Designing a nanobody against a YCII-related protein

The target is a YCII-related domain-containing protein from the Terrabacteria group.

Target sequence: MPAPPRQPDDNLGRSPPDHLTGDSEGTNNQMPTFMAIITYGDRAIRDTARPRHREYLQHLLDTGKLHESGPFTDDSGAAIVYRAADEAEARSLLENDPYSQDGALAESRLVEWNILFSSRA

Its binding site combines helices, loops and an exposed strand. The binder is a nanobody, a single antibody domain whose framework carries three loops, CDR1 to CDR3.

Starting nanobody: EVQLQASGGGLVQPGGSLRLSCAASGIISRILAMSWYRQAPGKQREVVATIARHGTAYYQDSVEGRFTISRDMAKNTVYLQMNSLKPEDTAVYFCNAFVSGRLMRRYWGQGTQVTVSS

The predicted pose of the binder on its target:
């Protein structure tokens, strides 16, 4: 659902509690999503940092900044999808990850991701 | 861009000491972590030690207690103090930096040879 719209505000809060849909005429209250693909580096550093990495992601989830995350099954890396206002915030979220700060990664890349198809509501 | 210059290798007897240096230049404010790796002939390159921006140090089990990684922020230089050297420490040693940006990646310096032999 593209939303060029320049639009007026969502009228949240003007309705009975059960009306969670906005009256948006193209207004979209969802923050953009950004996908980070991280490639693991040294296993020992990663293993040491993993508890703090998981606490960090849990904190992002609890504060609405994490859409989803999970490691690849071949143990090569992970995808982390952030909710962020812009690329600068998303980059900061990735940089502040204990895996980034401790040097547990070989590389990572970050792209804005427009979710067009999802099985989730 | 980050450029790294490693130095300080040499020939030393078992039980001896060496200090490696890795001077960083370029956009050094974006460095998140710096590491020493080593590669012996016929073996894969392996991490020896890493120091994170916030100061936490990590060591490979085989060198912990013998090697110390440290950083001089004023000189933008990372050191590896290698004590109680053993023949199995013989390798080419490389430094690298994990650098932030739109694409986060490692930049590698040239290697410096360390040989531990009587």

Residues are numbered sequentially along each chain, not by an antibody scheme. At the start, the binder's framework and CDR2 meet target D42, I45, T48, R52 and D102, while CDR1 touches target S100. CDR3 lies against the helix bearing target L94 and E95 and the strand around target S108. All structures and binding effects here come from computation rather than experiment.

1. The mutation L32->V, in CDR1, makes the nanobody far less likely to bind, by the model. Binder L32 rests against target S100, whereas the valine mutant has no reliable placement. The shorter side chain may fail to reach that helix. The starting design remains the running best.

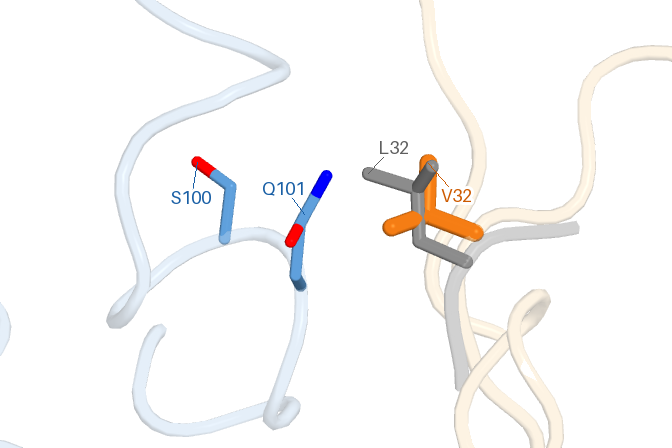
L32->V near target S100 and Q101, with the old side chain gray, the new one orange and target residues blue. Here and below, any dashes link polar atoms that lie close in one sampled model; a bond that most other predictions lack is treated as absent in the text.

2. With F98->N, S100->D and R106->N in CDR3, predicted binding is much less likely. Binder F98 ordinarily touches target S100, L105 and E107, binder S100 meets target E95, and binder R106 hydrogen-bonds to the backbone of target G103 and L105. The mutant cannot be placed with confidence. Losing the ring and putting an acid beside target E95 are both plausible costs.

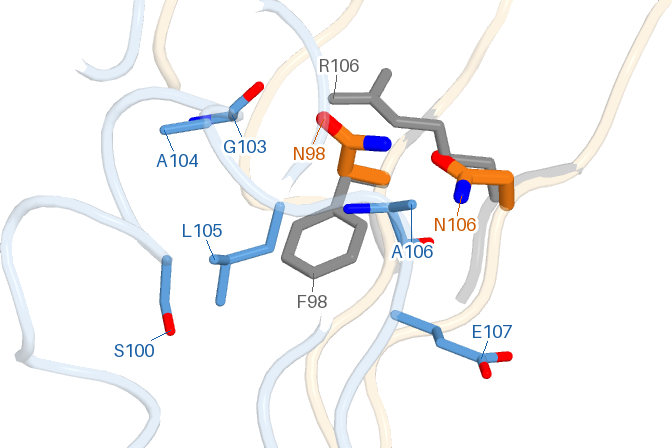
R106->N and F98->N, laid onto the earlier pose, near target S100, G103, L105 and E107.

3. L32->I gives a mutant that the model finds far less likely to bind. The isoleucine touches target E95 and Q101 instead of target S100, and binder V47 replaces binder T50 against target I45. Isoleucine and valine both branch next to the backbone, so shape may matter more here than length alone.

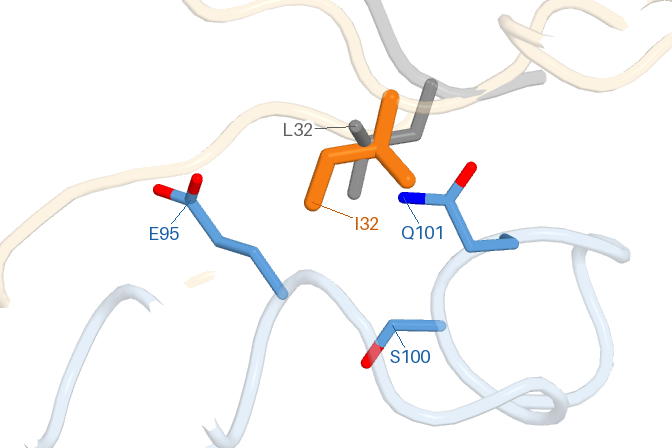
L32->I with target E95, S100 and Q101.

4. The mutant carrying Y58->L, L103->F and R106->V is less likely to bind, by the model. In CDR2, binder L58 still touches target T48 and D102, but loses tyrosine's contact with target I45 and its hydrogen bonds to target R52 and D102. Binder F103 stays against target R109, and binder V106 pairs its backbone with target A106 in place of arginine's bonds. The lost polar contacts may contribute, though no mutation is isolated.

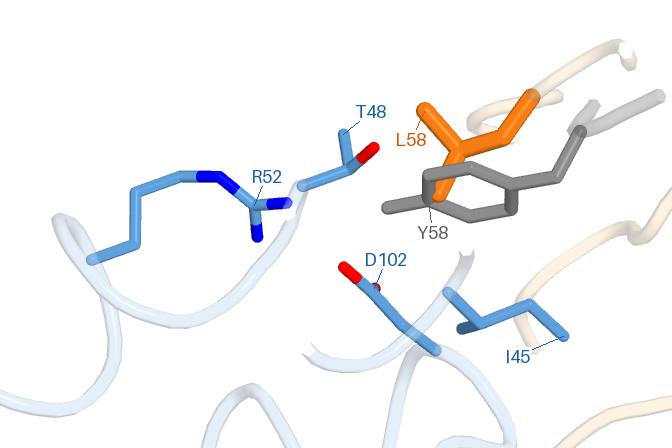
Y58->L among target I45, T48, R52 and D102.

5. Combining A33->T, R102->T and L103->I sharply lowers the predicted chance of binding. In CDR1, binder T33 settles against target Q101 and G103, which alanine only grazes. However, binder R102's salt bridge to target E87 disappears, binder residue 103 shifts from target R109 to E107, and binder L32 and T50 lose their contacts. The cost cannot be assigned to any one change.

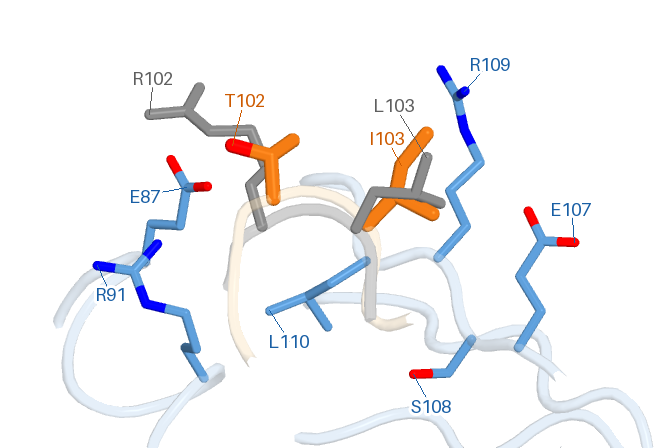
R102->T and L103->I near target E87, E107, R109 and L110.

6. L32->N, Y58->L and L103->F together leave the nanobody far less likely to bind in the model. No dependable pose emerges to show what becomes of the old contacts with target S100, D102 and R109. The latter two mutations also occur in mutant 4, which suffers less, so suspicion falls on replacing binder L32, although the mutants also differ at position 106.

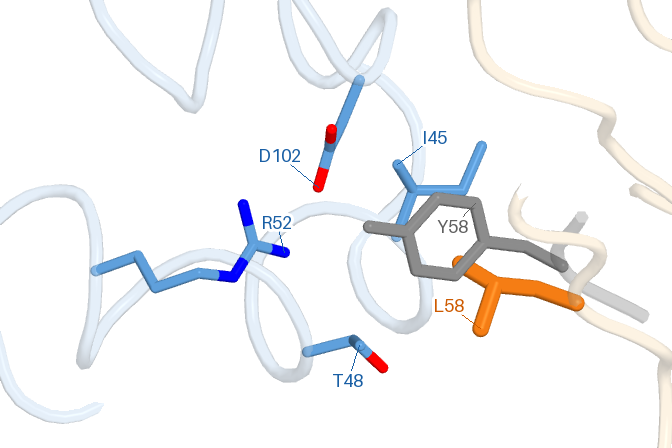
Y58->L beside target I45, T48, R52 and D102.

7. For F98->N, G101->R and R105->S, the model makes binding much less likely. Binder G101 only brushes target R91 and E95, as binder R105 does target A106 and E107, and the mutant's position is uncertain. As in mutant 2, polar asparagine replaces the binder's well-packed F98, a possible shared cause. Arginine may also fit poorly where glycine sits.

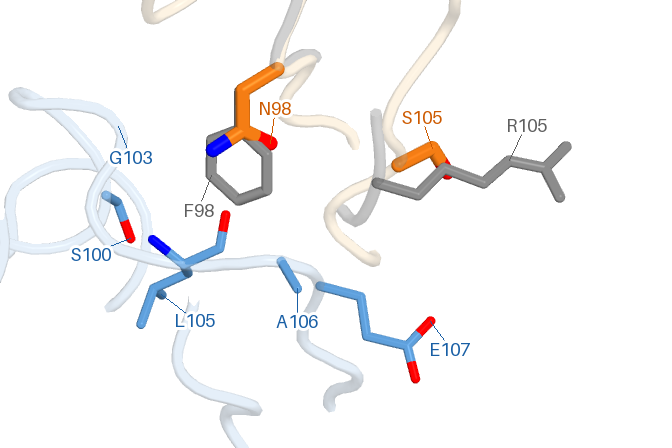
F98->N and R105->S, laid onto the earlier pose, near target S100, L105, A106 and E107.

8. A mutant with A52->L, S100->A and R102->H is predicted to be far less likely to bind. In the running best, binder A52 in CDR2 lies just within reach of target Q101 and D102, binder S100 touches target E95, and binder R102 pairs with target E87. Without a trustworthy mutant pose, the contacts cannot explain the drop.

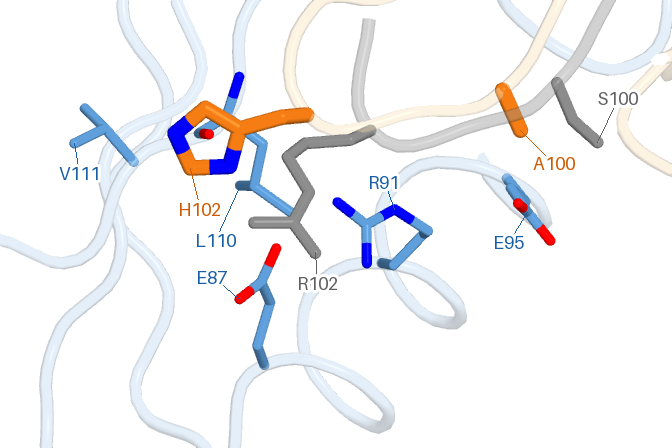
R102->H and S100->A with target E87, R91, E95 and L110.

9. With A33->P, Y58->K and R106->Q, the nanobody is more likely to bind, by the model. Binder P33 presses against target Q101 and D102, and may stiffen CDR1. Binder Q106 keeps a hydrogen bond to the backbone of target L105, loses that to G103, and adds packing and backbone pairing with target A106. Binder K58 still touches target D102, but gives up tyrosine's hydrogen bonds and brings a positive charge near target R52, so it may simply be tolerated. Elsewhere, binder Y37, V47 and L103 gain contacts with target D42, I45 and E107 respectively, while binder L32 and T50 lose theirs. All three mutations carry forward in the new running best.

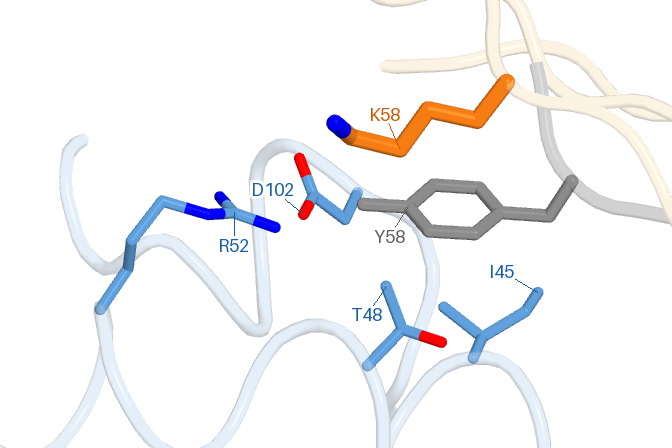
Y58->K with target I45, T48, R52 and D102.

10. Adding F98->K, S100->D and R102->F makes modelled binding far less likely. In the running best, binder F98 lies on target S100 and L105, binder S100 hydrogen-bonds to target E95, and binder R102 engages target E87 and the backbone of L110. The mutant has no convincing pose. Charge at a hydrophobic contact and an acid facing another acid could each be responsible.

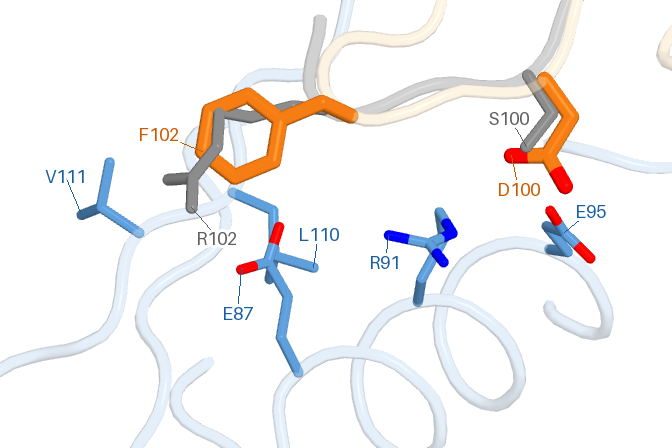
R102->F and S100->D, laid onto the earlier pose, near target E87, R91, E95 and L110.

11. S100->N, R102->Y and R105->Y yield a mutant much less likely to bind, according to the model. They replace the serine bonded to target E95, the arginine paired with target E87 and the arginine skirting target E107. Crowding or lost positive charge could hurt against this acidic surface, but the new contacts cannot be reliably predicted.

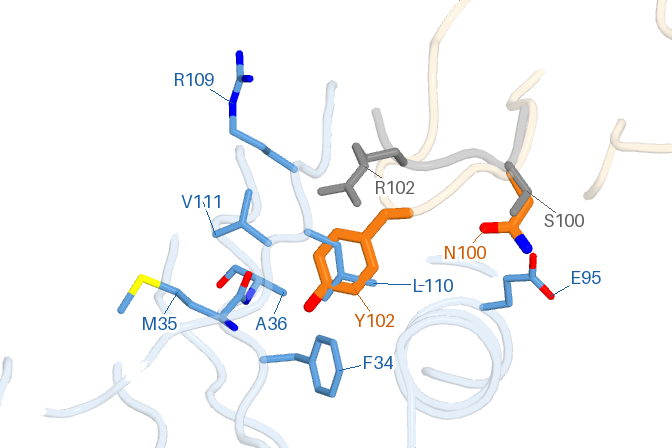
R102->Y and S100->N, laid onto the earlier pose, near target E95, R109, L110 and V111.

12. After T50->V, S100->N and R105->L, the computed likelihood of binding falls steeply. Binder T50 has only glancing contact with target I45 and D102, and binder R105 is similarly peripheral. The model cannot settle on a pose. Binder S100->N recurs from mutant 11, hinting that the space beside target E95 suits the smaller serine, although both mutants also lose binder R105.

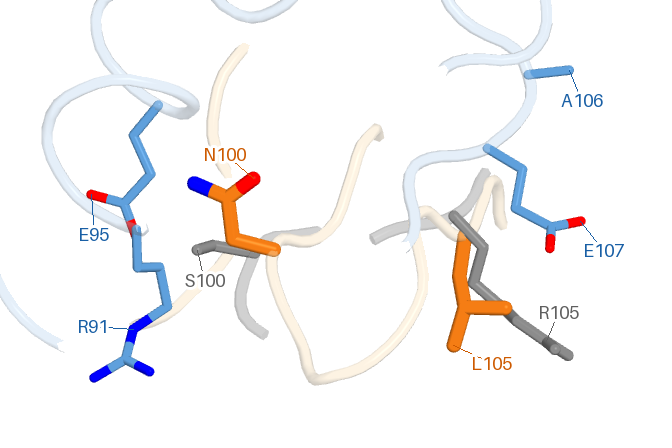
S100->N and R105->L, laid onto the earlier pose, near target R91, E95, A106 and E107.

13. The combination S100->H, G101->Y and M104->Q is far less likely to bind, by the model. Binder M104 normally nestles against target L94 and S108 and pairs its backbone with the latter. Glutamine makes this position polar, while rings replace small residues near target E95 and R91. Either change could disrupt CDR3, though there is no firm pose to check.

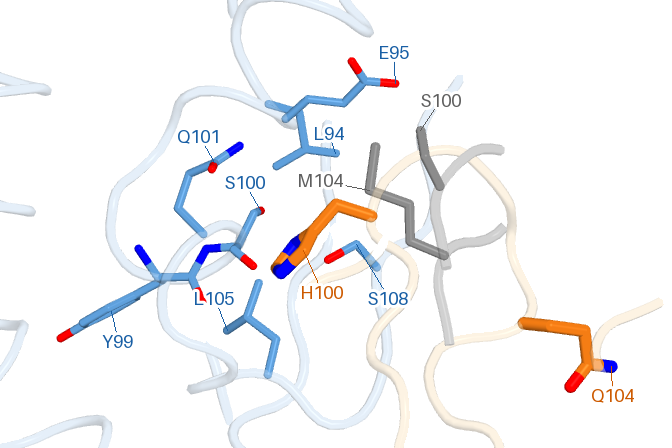
M104->Q and S100->H, laid onto the earlier pose, near target L94, E95, L105 and S108.

14. K58->Y, F98->L and R102->S leave the predicted chance of binding about the same. Binder Y58 touches target D102 without recovering its original hydrogen bonds. Binder L98 preserves the contacts with target S100 and L105, suggesting that hydrophobic bulk can serve without a ring. Binder S102 loses the bonds to target E87 and L110, perhaps offset by gains such as a hydrogen bond from binder G101's backbone to target R91. The running best is unchanged.

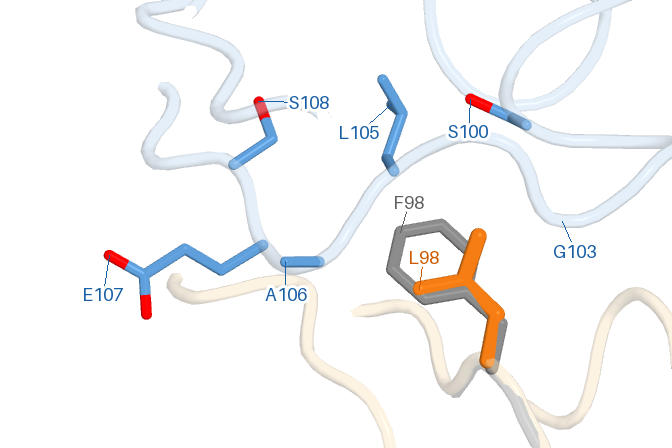
F98->L beside target S100, L105 and E107.

15. M104->F alone makes the nanobody more likely to bind, by the model. Phenylalanine retains methionine's packing on target L94 and S108 and the backbone bond to S108, and also reaches target R91 and E95. Its broad ring probably fills the space between helix and strand better, covering the carbon stems of those charged residues. Binder F98 regains contact with target E107, while binder Q106 loses its backbone pairing with target A106. This mutant becomes the running best.

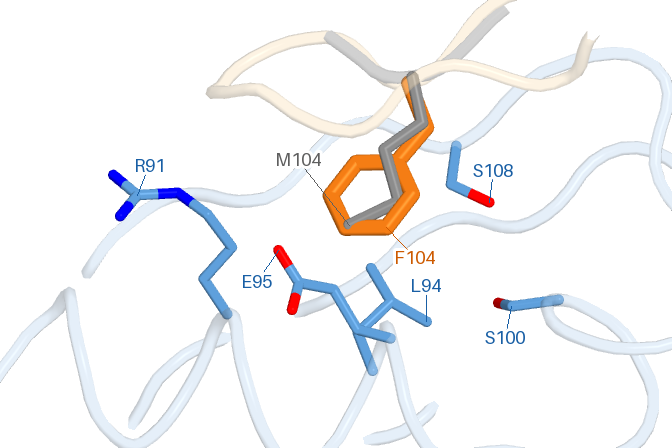
M104->F among target R91, L94, E95, S100 and S108.

16. The model rates the mutant with A52->R, A57->T and R102->T as more likely to bind. Where alanine hardly reaches target Q101, binder R52 forms a salt bridge with target D102, despite lying near the target's own R52. Binder K58 no longer sits close to that positive charge, and binder L32 returns to target S100. Binder residue 57 has no stable contact before or after, and binder T102 gives up the bonds to target E87 and L110. The new salt bridge is a plausible contributor, but is not tested alone. All three mutations join the running best.

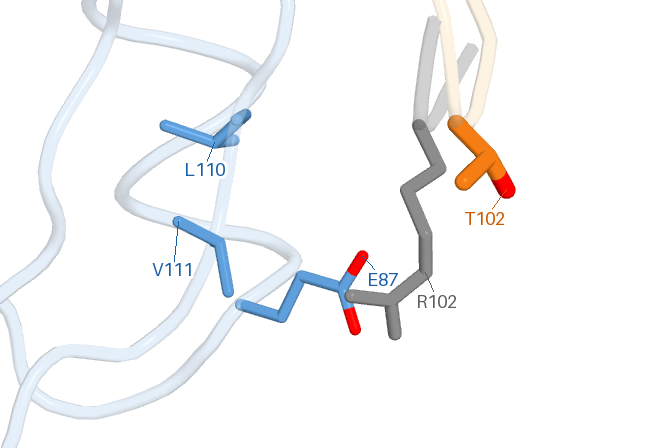
R102->T near target E87, L110 and V111.

17. With H54->S, K58->Y and L103->I, the nanobody is about as likely to bind as before, by the model. In CDR2, binder residue 54 loses a faint contact with target Q101, and binder residue 58 merely skims target T48 either way. Binder I103 keeps target E107 but lets go of R109. These contacts appear to matter little here, and the running best stays.

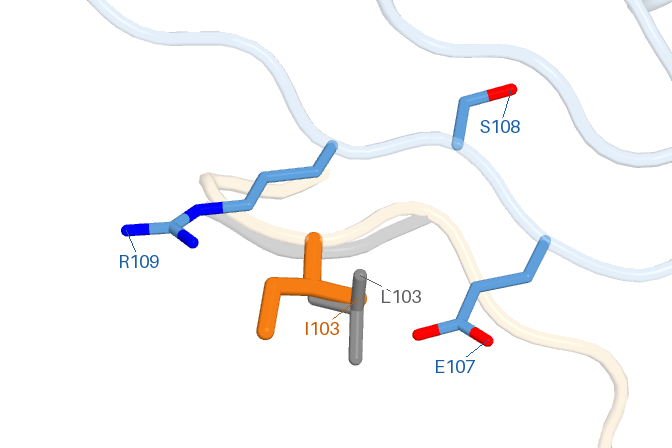
L103->I with target E107, S108 and R109.

The best design overall is mutant 16, which is far more likely to bind than the start, by the model. It carries A33->P, A52->R, A57->T, Y58->K, R102->T, M104->F and R106->Q.

Final nanobody: EVQLQASGGGLVQPGGSLRLSCAASGIISRILPMSWYRQAPGKQREVVATIRRHGTTKYQDSVEGRFTISRDMAKNTVYLQMNSLKPEDTAVYFCNAFVSGTLFRQYWGQGTQVTVSS

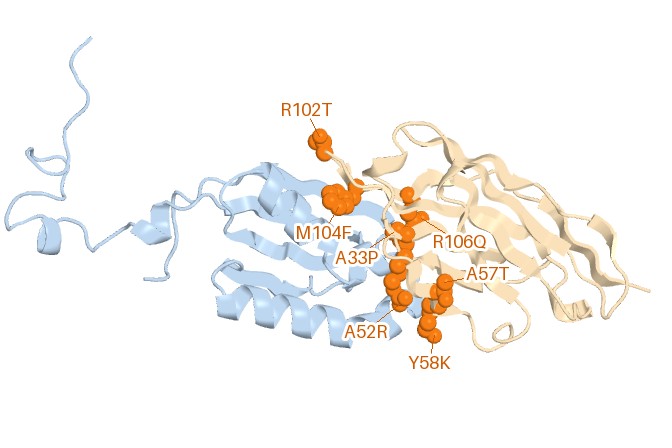
The final complex, with the target pale blue, the binder pale orange and side chains that differ from the start as orange spheres.

Against this target, the predictions favor a CDR3 that pairs its backbone with the exposed strand and lays hydrophobic side chains alongside it. The clearest evidence is for phenylalanine at binder position 104, against target R91, L94, E95 and S108. Binder position 98 appears to need a hydrophobic residue such as phenylalanine or leucine. The favored design also keeps a small serine at binder position 100 to bond with target E95, and uses binder Q106 to bond with the backbone of target L105.

Outside CDR3, the predictions favor leucine at binder position 32. They also support proline at 33 and arginine at 52, both facing target D102, though each arrives with other mutations. Binder R53 forms a salt bridge with target E95, and framework Y37 and V47 cover target D42. Binder positions 58 and 102 allow some variety, and the salt bridge to target E87 appears dispensable.

The changes to avoid, by the model, are valine or isoleucine at binder position 32 and, on the weaker evidence of combined mutations, polar or charged residues at 98 and 104 and replacements for binder S100.